# A nanobody against YneQ from Bacillales

The binder covers a surface of YneQ built from several strands and the loops around them. Aromatic and aliphatic side chains lie exposed there among histidines, arginines and acidic residues, so the site offers both nonpolar and polar contacts. The binder is a nanobody (VHH), whose framework carries the loops CDR1, CDR2 and CDR3.

Target sequence: MAFGIKKEELNLWKAVVASGEVALLTHYWYDERFPQYNTVTKAGCSNRQKLIRWGKSHGLKEEWLHERECFPHFDLIGKQEEEIVQIERKSNNAVLINGIK

Starting binder: EVQLQASGGGLVQPGGSLRLSCAASGIISSFFFVSWYRQAPGKQREVVATIFSNGELHYQDSVEGRFTISRDMAKNTVYLQMNSLKPEDTAVYFCNALRLRTGSQDYWGQGTQVTVSS

This is the structural model for those sequences.
């Protein structure tokens, strides 16, 4: 179950993604089947090729891309999520919408 | 409405192999994860293997090293390759998928029977 994001944060993420920038939005997620996870980070961009290039720079595979929702995006969890978010705190390559991680 | 259909079950001797398929009527890349479950007669349903959208894999201890979960995005299908089968692997196998959004949606398919006996 995904929870713990504010409506304004989601709307800001959508606006930044629609503008053609890579944007990261972190929210809480819980499923008792996988209690070791508590967050997921969406990394999205309306520009599919830009998102793929950004993803490859972090070791993400193009085949992991979700393309059916409103915008193309990656769902990041676990150690991969933590490493990518920390890298992007120091870089200007993506916009971090919130600071949960 | 998303429909999941598991297939590929059958009767096999101990030590044999089977590959199960989970075909989705919806787009498989929209799922946050896909899991294989099994249920033996008189037992509770248990998770066997899971593949997350980011490629992360989880296996039940009793099947790790023998079973491999994978997916083929072009065929919109998730597979469970089952090797070194044992009589205790006998069960109905089901696939399950979770779509992560507001109010997360959990989808279940009809199962396929796997029987391991000599």
């Amino acid at each position: 179950m995904a929870f713990g994001i504010k409506k304004e944060e989601l709307n800001l993420w959508k606006a930044v993604v629609a503008s053609g920038e890579v944007a990261l939005l972190t929210h809480y997620w819980y499923d008792e089947r996988f209690p070791q996870y508590n967050t997921v980070t969406k990394a999205g961009c309306s520009n599919r090729q830009k998102l793929i290039r950004w993803g490859k720079s972090h070791g993400l595979k193009e085949e992991w891309l979700h393309e059916r929702e409103c915008f193309p995006h990656f769902d990041l969890i676990g150690k991969q999520e933590e490493e990518i978010v920390q890298i992007e705190r120091k870089s200007n390559n993506a916009v971090l919408i919130n600071g949960i991680k | 409405e998303v429909q999941l259909q598991a297939s590929g079950g059958g009767l096999v001797q101990p030590g044999g192999s089977l590959r199960l398929s989970c075909a989705a009527s919806g787009i498989i890349s929209s799922f946050f994860f896909v899991s294989w479950y099994r249920q033996a007669p008189g037992k509770q349903r248990e998770v066997v293997a899971t593949i997350f959208s980011n490629g992360e894999l989880h296996y039940q201890d009793s099947v790790e090293g023998r079973f491999t979960i994978s997916r083929d995005m072009a065929k919109n299908t998730v597979y469970l390759q089952m090797n070194s089968l044992k009589p205790e692997d006998t069960a109905v196998y089901f696939c399950n998928a979770l779509r992560l959004r507001t109010g997360s949606q959990d989808y279940w398919g009809q199962g396929t029977q796997v029987t391991v006996s000599s």

Residues are numbered sequentially along each chain, without an antibody numbering scheme. All structures and binding effects here are computed, not measured, and may be mistaken. Each step changes the binder and is compared with the best design so far, initially the starting sequence.

Step 1. L100F, in CDR3, ranks about the same. The leucine rests against target A2 and V40, whereas the phenylalanine only grazes target H66 and D75. The binder shifts, gaining framework contacts with target E32 and R33 while its F32 leaves target W29 and V40. The larger ring appears to trade one set of contacts for another, and leucine stays.

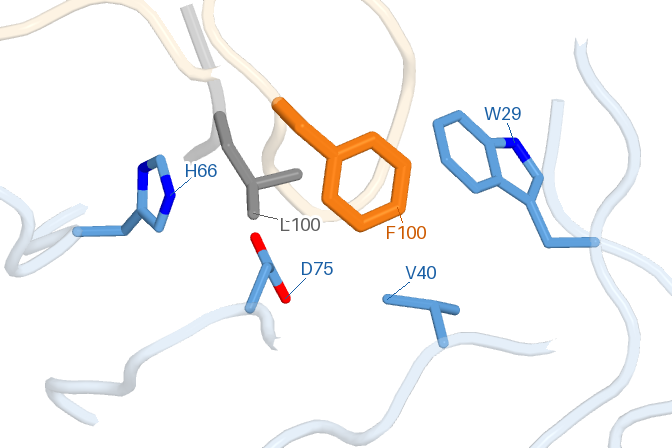
L100F near target W29, V40, H66 and D75, with the old binder laid onto the new pose; in close-ups the old side chain is gray, the new one orange and target residues blue. Dashes in these pictures mark polar contacts in a single prediction; the text counts only contacts that most of the models share.

Step 2. D106W is computed to be strongly unfavorable. The CDR3 aspartate forms a salt bridge with target R33, and with tryptophan the binder has no reliable modelled position. Losing the charge that complements the arginine is a likely cause, although the added bulk may also matter. The change is dropped.

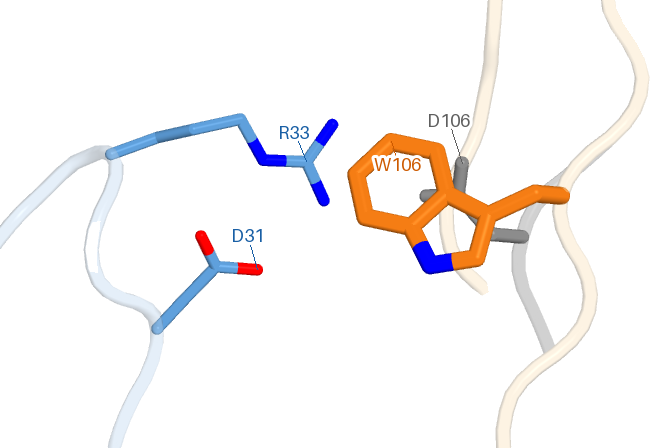
D106W beside target D31 and R33, with the variant laid onto the earlier pose.

Step 3. F33Y+R99H ranks lower and is set aside. Binder F33, in CDR1, lies against target R33 and F34, while R99, in CDR3, has no steady partner. The variant cannot be placed with confidence. A hydroxyl may be awkward in the space around the F33 ring, but this step cannot separate the two changes.

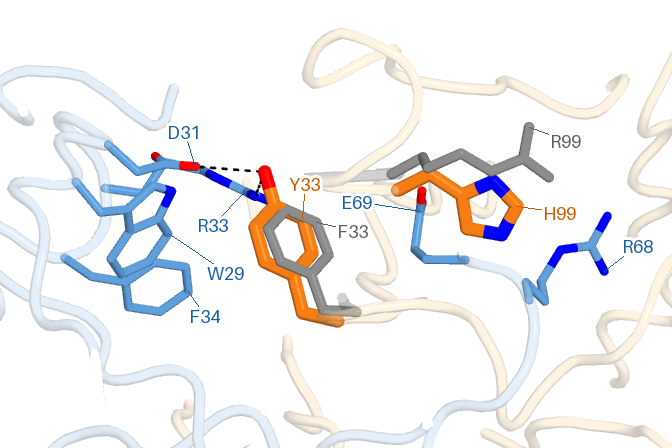
F33Y+R99H with target W29, D31, R33, F34, R68 and E69.

Step 4. F32L leaves the ranking essentially unchanged. This CDR1 phenylalanine spans target W29, V40, D75 and I77, of which leucine reaches only W29. Binder S53 also loses its hold on target H66. However, binder F33 and L98 now meet target W29, which may make up for the smaller side chain. Phenylalanine is retained.

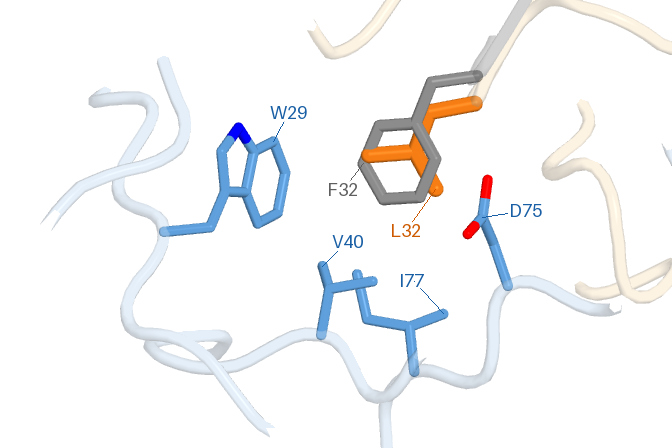
F32L among target W29, V40, D75 and I77.

Step 5. With S29P, in CDR1, the design ranks about level. The serine's backbone hydrogen bonds to target H66, whereas proline makes no steady contact. The pose moves: binder F33 gains target I77, while binder T50 leaves target F34 and the framework's Y37 loses its hydrogen bond to target R33. Gains and losses seem to cancel, and serine remains.

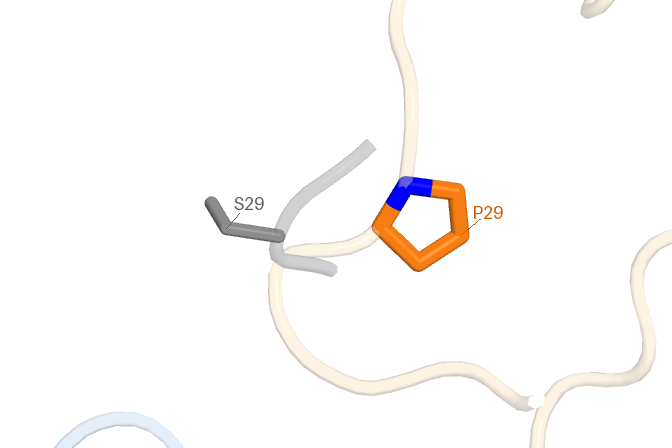
S29P, with the old binder laid onto the new pose and no target residue close enough to be drawn.

Step 6. F33L+N54K ranks far lower, and no dependable pose emerges. The pair removes the CDR1 ring that lies against target R33 and F34, along with a CDR2 asparagine that touches target I77 and hydrogen bonds to target Q80. Either the lost aromatic surface or a new charge beside an isoleucine could be responsible. Neither change is kept.

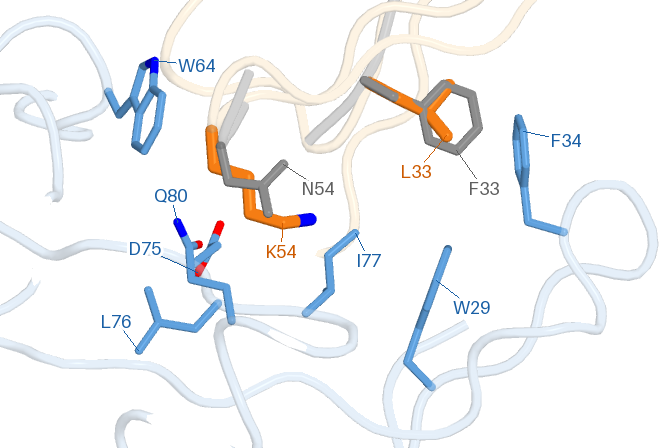
F33L+N54K near target W29, F34, W64, I77 and Q80, with the variant laid onto the earlier pose.

Step 7. F52Y+L98Y is computed to be highly unfavorable. Binder F52, in CDR2, nestles among target W29, F34, Y37 and I77, and L98, in CDR3, only brushes target D31. The variant's placement is uncertain. The largely nonpolar surroundings of F52 may leave little room for a hydroxyl, though the larger residue at 98 could equally be at fault. Both changes are discarded.

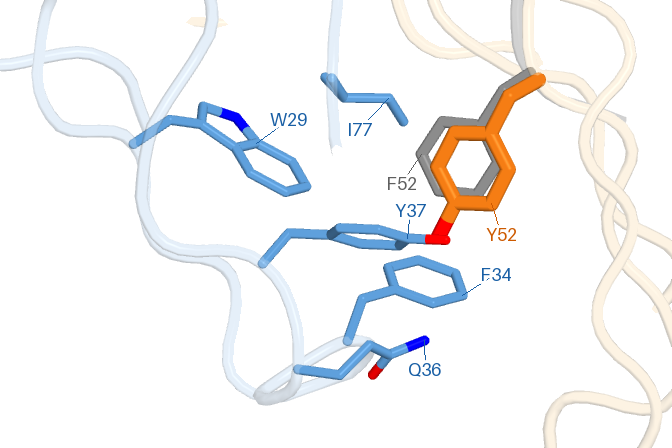
F52Y among target W29, F34, Q36, Y37 and I77.

Step 8. N54I ranks far higher. The asparagine touches target I77 and hydrogen bonds to Q80. Isoleucine gives up that bond but fits against target W64, L76, I77 and Q80. A branched hydrocarbon plausibly covers this mostly nonpolar patch better than an amide, which is costly to take out of water. Elsewhere, binder F33 gains target W29 as F52 loses it, and framework M73 reaches target E63. This becomes the best design so far.

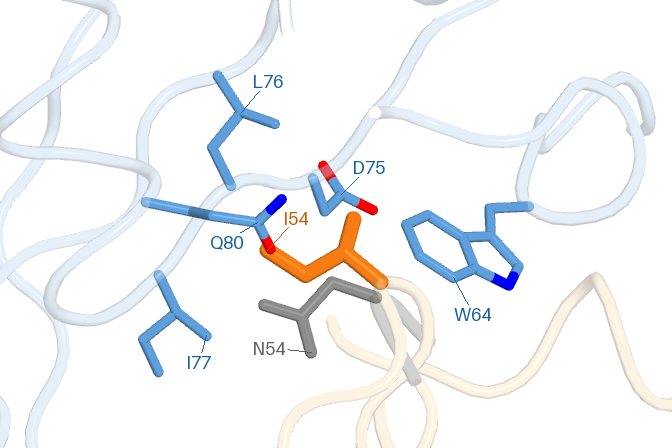
N54I with target W64, D75, L76, I77 and Q80.

Step 9. F32W+S35Y, both in CDR1, ranks much lower. Binder F32 already covers target W29, V40, D75 and I77, and S35 just reaches target F34. With both enlarged, the model finds no convincing arrangement. Crowding is a reasonable inference, but it cannot be assigned to either position alone. The pair is dropped.

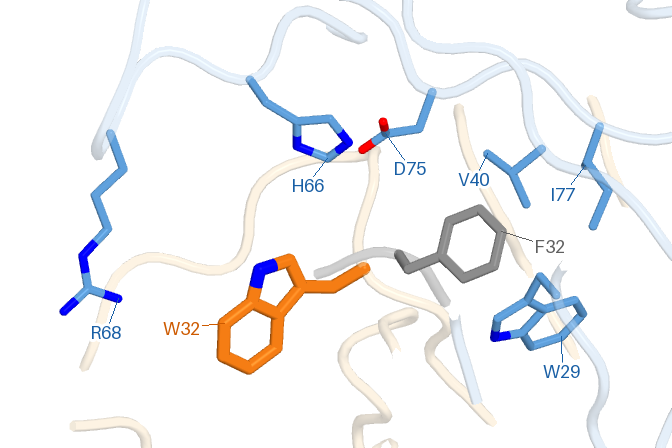
F32W near target W29, V40, H66, R68, D75 and I77, with the variant laid onto the earlier pose.

Step 10. R99N is computed to be roughly neutral. In the best design so far, this CDR3 arginine sits close to target R68, another positive charge. Asparagine removes that pairing and makes no steady contact of its own. Any repulsion seems small, perhaps because water screens it, and arginine stays.

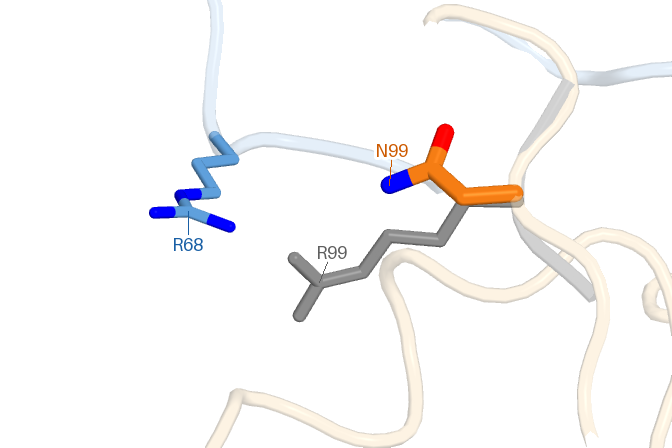
R99N near target R68.

Step 11. For S53E, in CDR2, the computed effect is strongly unfavorable. The serine hydrogen bonds to target H66, while glutamate lies against target W64 instead. The binder shifts, its S29 also loses H66, and its F32 comes away from target W29 and V40. New contacts around target E32 and R33 do not compensate. The longer, charged side chain probably cannot fit where serine does, and it is not adopted.

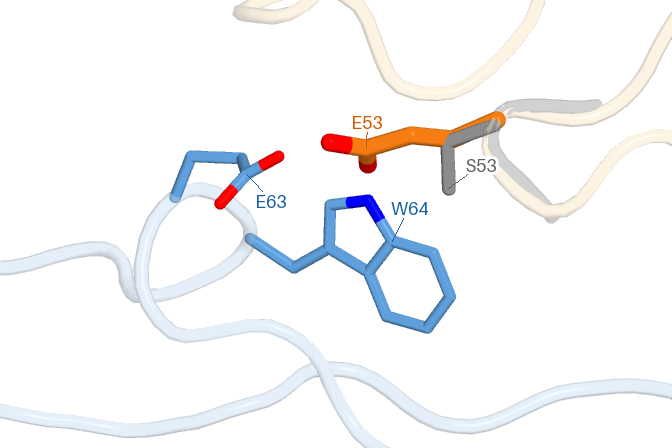
S53E beside target E63 and W64, with the old binder laid onto the new pose.

Step 12. S53Y ranks far lower. Tyrosine loses the serine's hydrogen bond to target H66, yet it touches target W64, H66 and D75, with backbone-mediated hydrogen bonds to W64 and D75. Meanwhile, binder I54 loses target L76 and Q80, and M73 loses target E63. The ring seems to make its contacts at the expense of a valuable neighbor. Serine is kept.

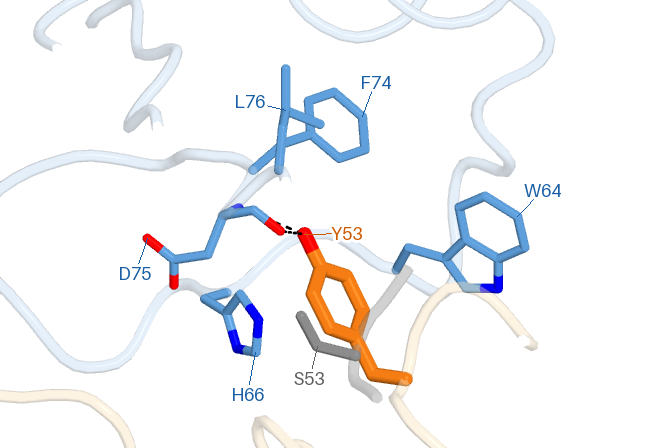
S53Y among target W64, H66, F74, D75 and L76.

Step 13. H58V, in CDR2, is computed to be favorable. The histidine hydrogen bonds to target Q36 and Y37 and leans on the Y37 ring. Valine forms neither bond, but rests against target F34 and Y37, and binder E56 now lies against that tyrosine too. A compact nonpolar group apparently suits these rings better than the polar imidazole. The change joins N54I in the best design so far.

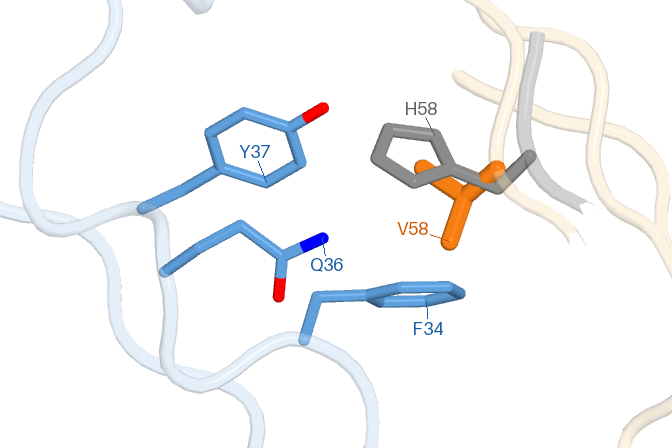
H58V with target F34, Q36 and Y37.

Step 14. R99H makes no appreciable difference to the ranking. Histidine replaces the close approach of like charges with a faint contact to target R68. As with asparagine, this position seems to contribute little either way, which points to F33Y as the likelier problem in step 3, although the surrounding design has since changed. Arginine remains.

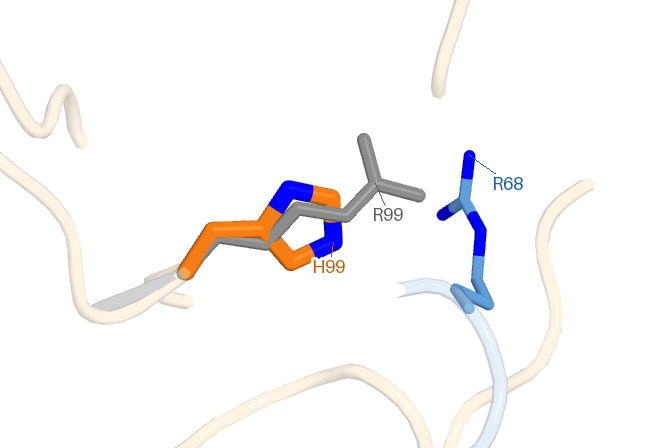
R99H near target R68.

Step 15. S30T+L98K ranks about the same. In CDR1, the serine lies against target R68, whereas threonine only skims target H66. In CDR3, lysine turns a slight contact with target R33 into a close pairing of positive charges. Neither looks helpful, and the contacts do not explain why the pair costs so little. It is not carried forward.

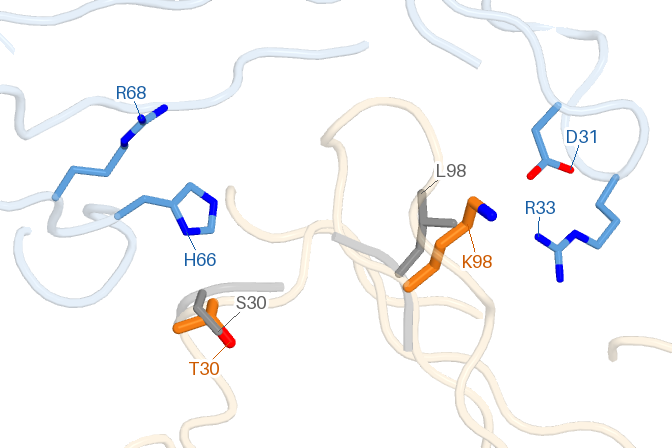
S30T+L98K with target D31, R33, H66 and R68.

Step 16. S53P is computed to be very unfavorable, and the binder has no trustworthy pose. Proline lacks the hydroxyl and backbone NH of the serine that bonds to target H66, and it constrains the loop. Glutamate, tyrosine and proline all fare badly here, suggesting that serine's size and loop geometry matter together. The hydrogen bond alone is unlikely to explain this, since step 4 loses it without penalty. Serine stays.

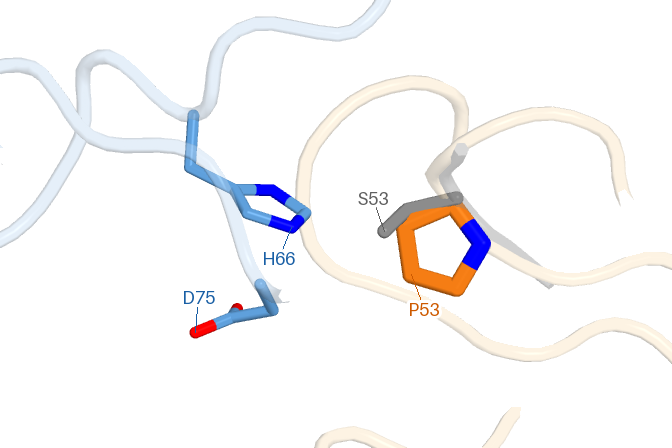
S53P near target H66 and D75, with the variant laid onto the earlier pose.

Step 17. S30D+S104E ranks higher. Aspartate keeps the serine's contact with target R68 and brings an opposite charge to it. In CDR3, S104 has no steady partner, but glutamate reaches target M1 and hydrogen bonds to the backbone of M1 and A2 and to target W29. Binder R101 also engages, forming a hydrogen bond to target H27 and a salt bridge with target D75, and touching target K42. This network suggests a better anchored CDR3, though neither change is tested alone. Both are kept.

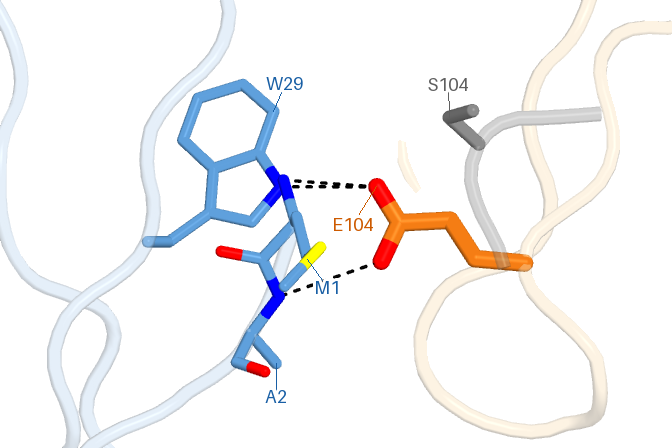
S104E with target M1, A2 and W29, with the old binder laid onto the new pose.

The best design overall carries S30D+N54I+H58V+S104E. It ranks far higher than the start, and its interface is predicted with confidence.

Final binder: EVQLQASGGGLVQPGGSLRLSCAASGIISDFFFVSWYRQAPGKQREVVATIFSIGELVYQDSVEGRFTISRDMAKNTVYLQMNSLKPEDTAVYFCNALRLRTGEQDYWGQGTQVTVSS

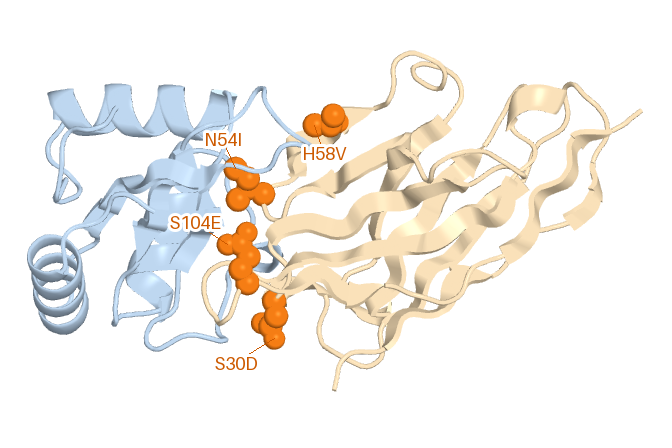
The final complex, with the target pale blue, the binder pale orange and side chains that differ from the start as orange spheres.

On this target, the predictions favor nonpolar side chains over the exposed hydrophobic surface. Binder F32, F33 and F52 together cover target W29, F34, Y37, V40 and I77. Isoleucine at 54 fills the patch formed by target L60, W64, L76 and I77, and valine at 58 sits against target Y37. At both 54 and 58, a branched hydrocarbon is favored over the original hydrogen-bonding residue.

Around this core, the predictions favor well-placed polar groups: a small serine at 53 facing target H66, and an aspartate at 106 paired with target R33. Acidic residues at 30, beside target R68, and at 104, by the target's N-terminus, are favorable as a pair, with binder R101 bridging to target D75. Position 99 tolerates each replacement tried alone, while leucine at 32, proline at 29 and phenylalanine at 100 bring no gain.

The predictions argue against a large, charged or rigid replacement for S53 and against tryptophan in place of D106. They also counsel caution in adding hydroxyls or bulk to the core phenylalanines, or in shrinking F33, although that evidence comes only from paired changes.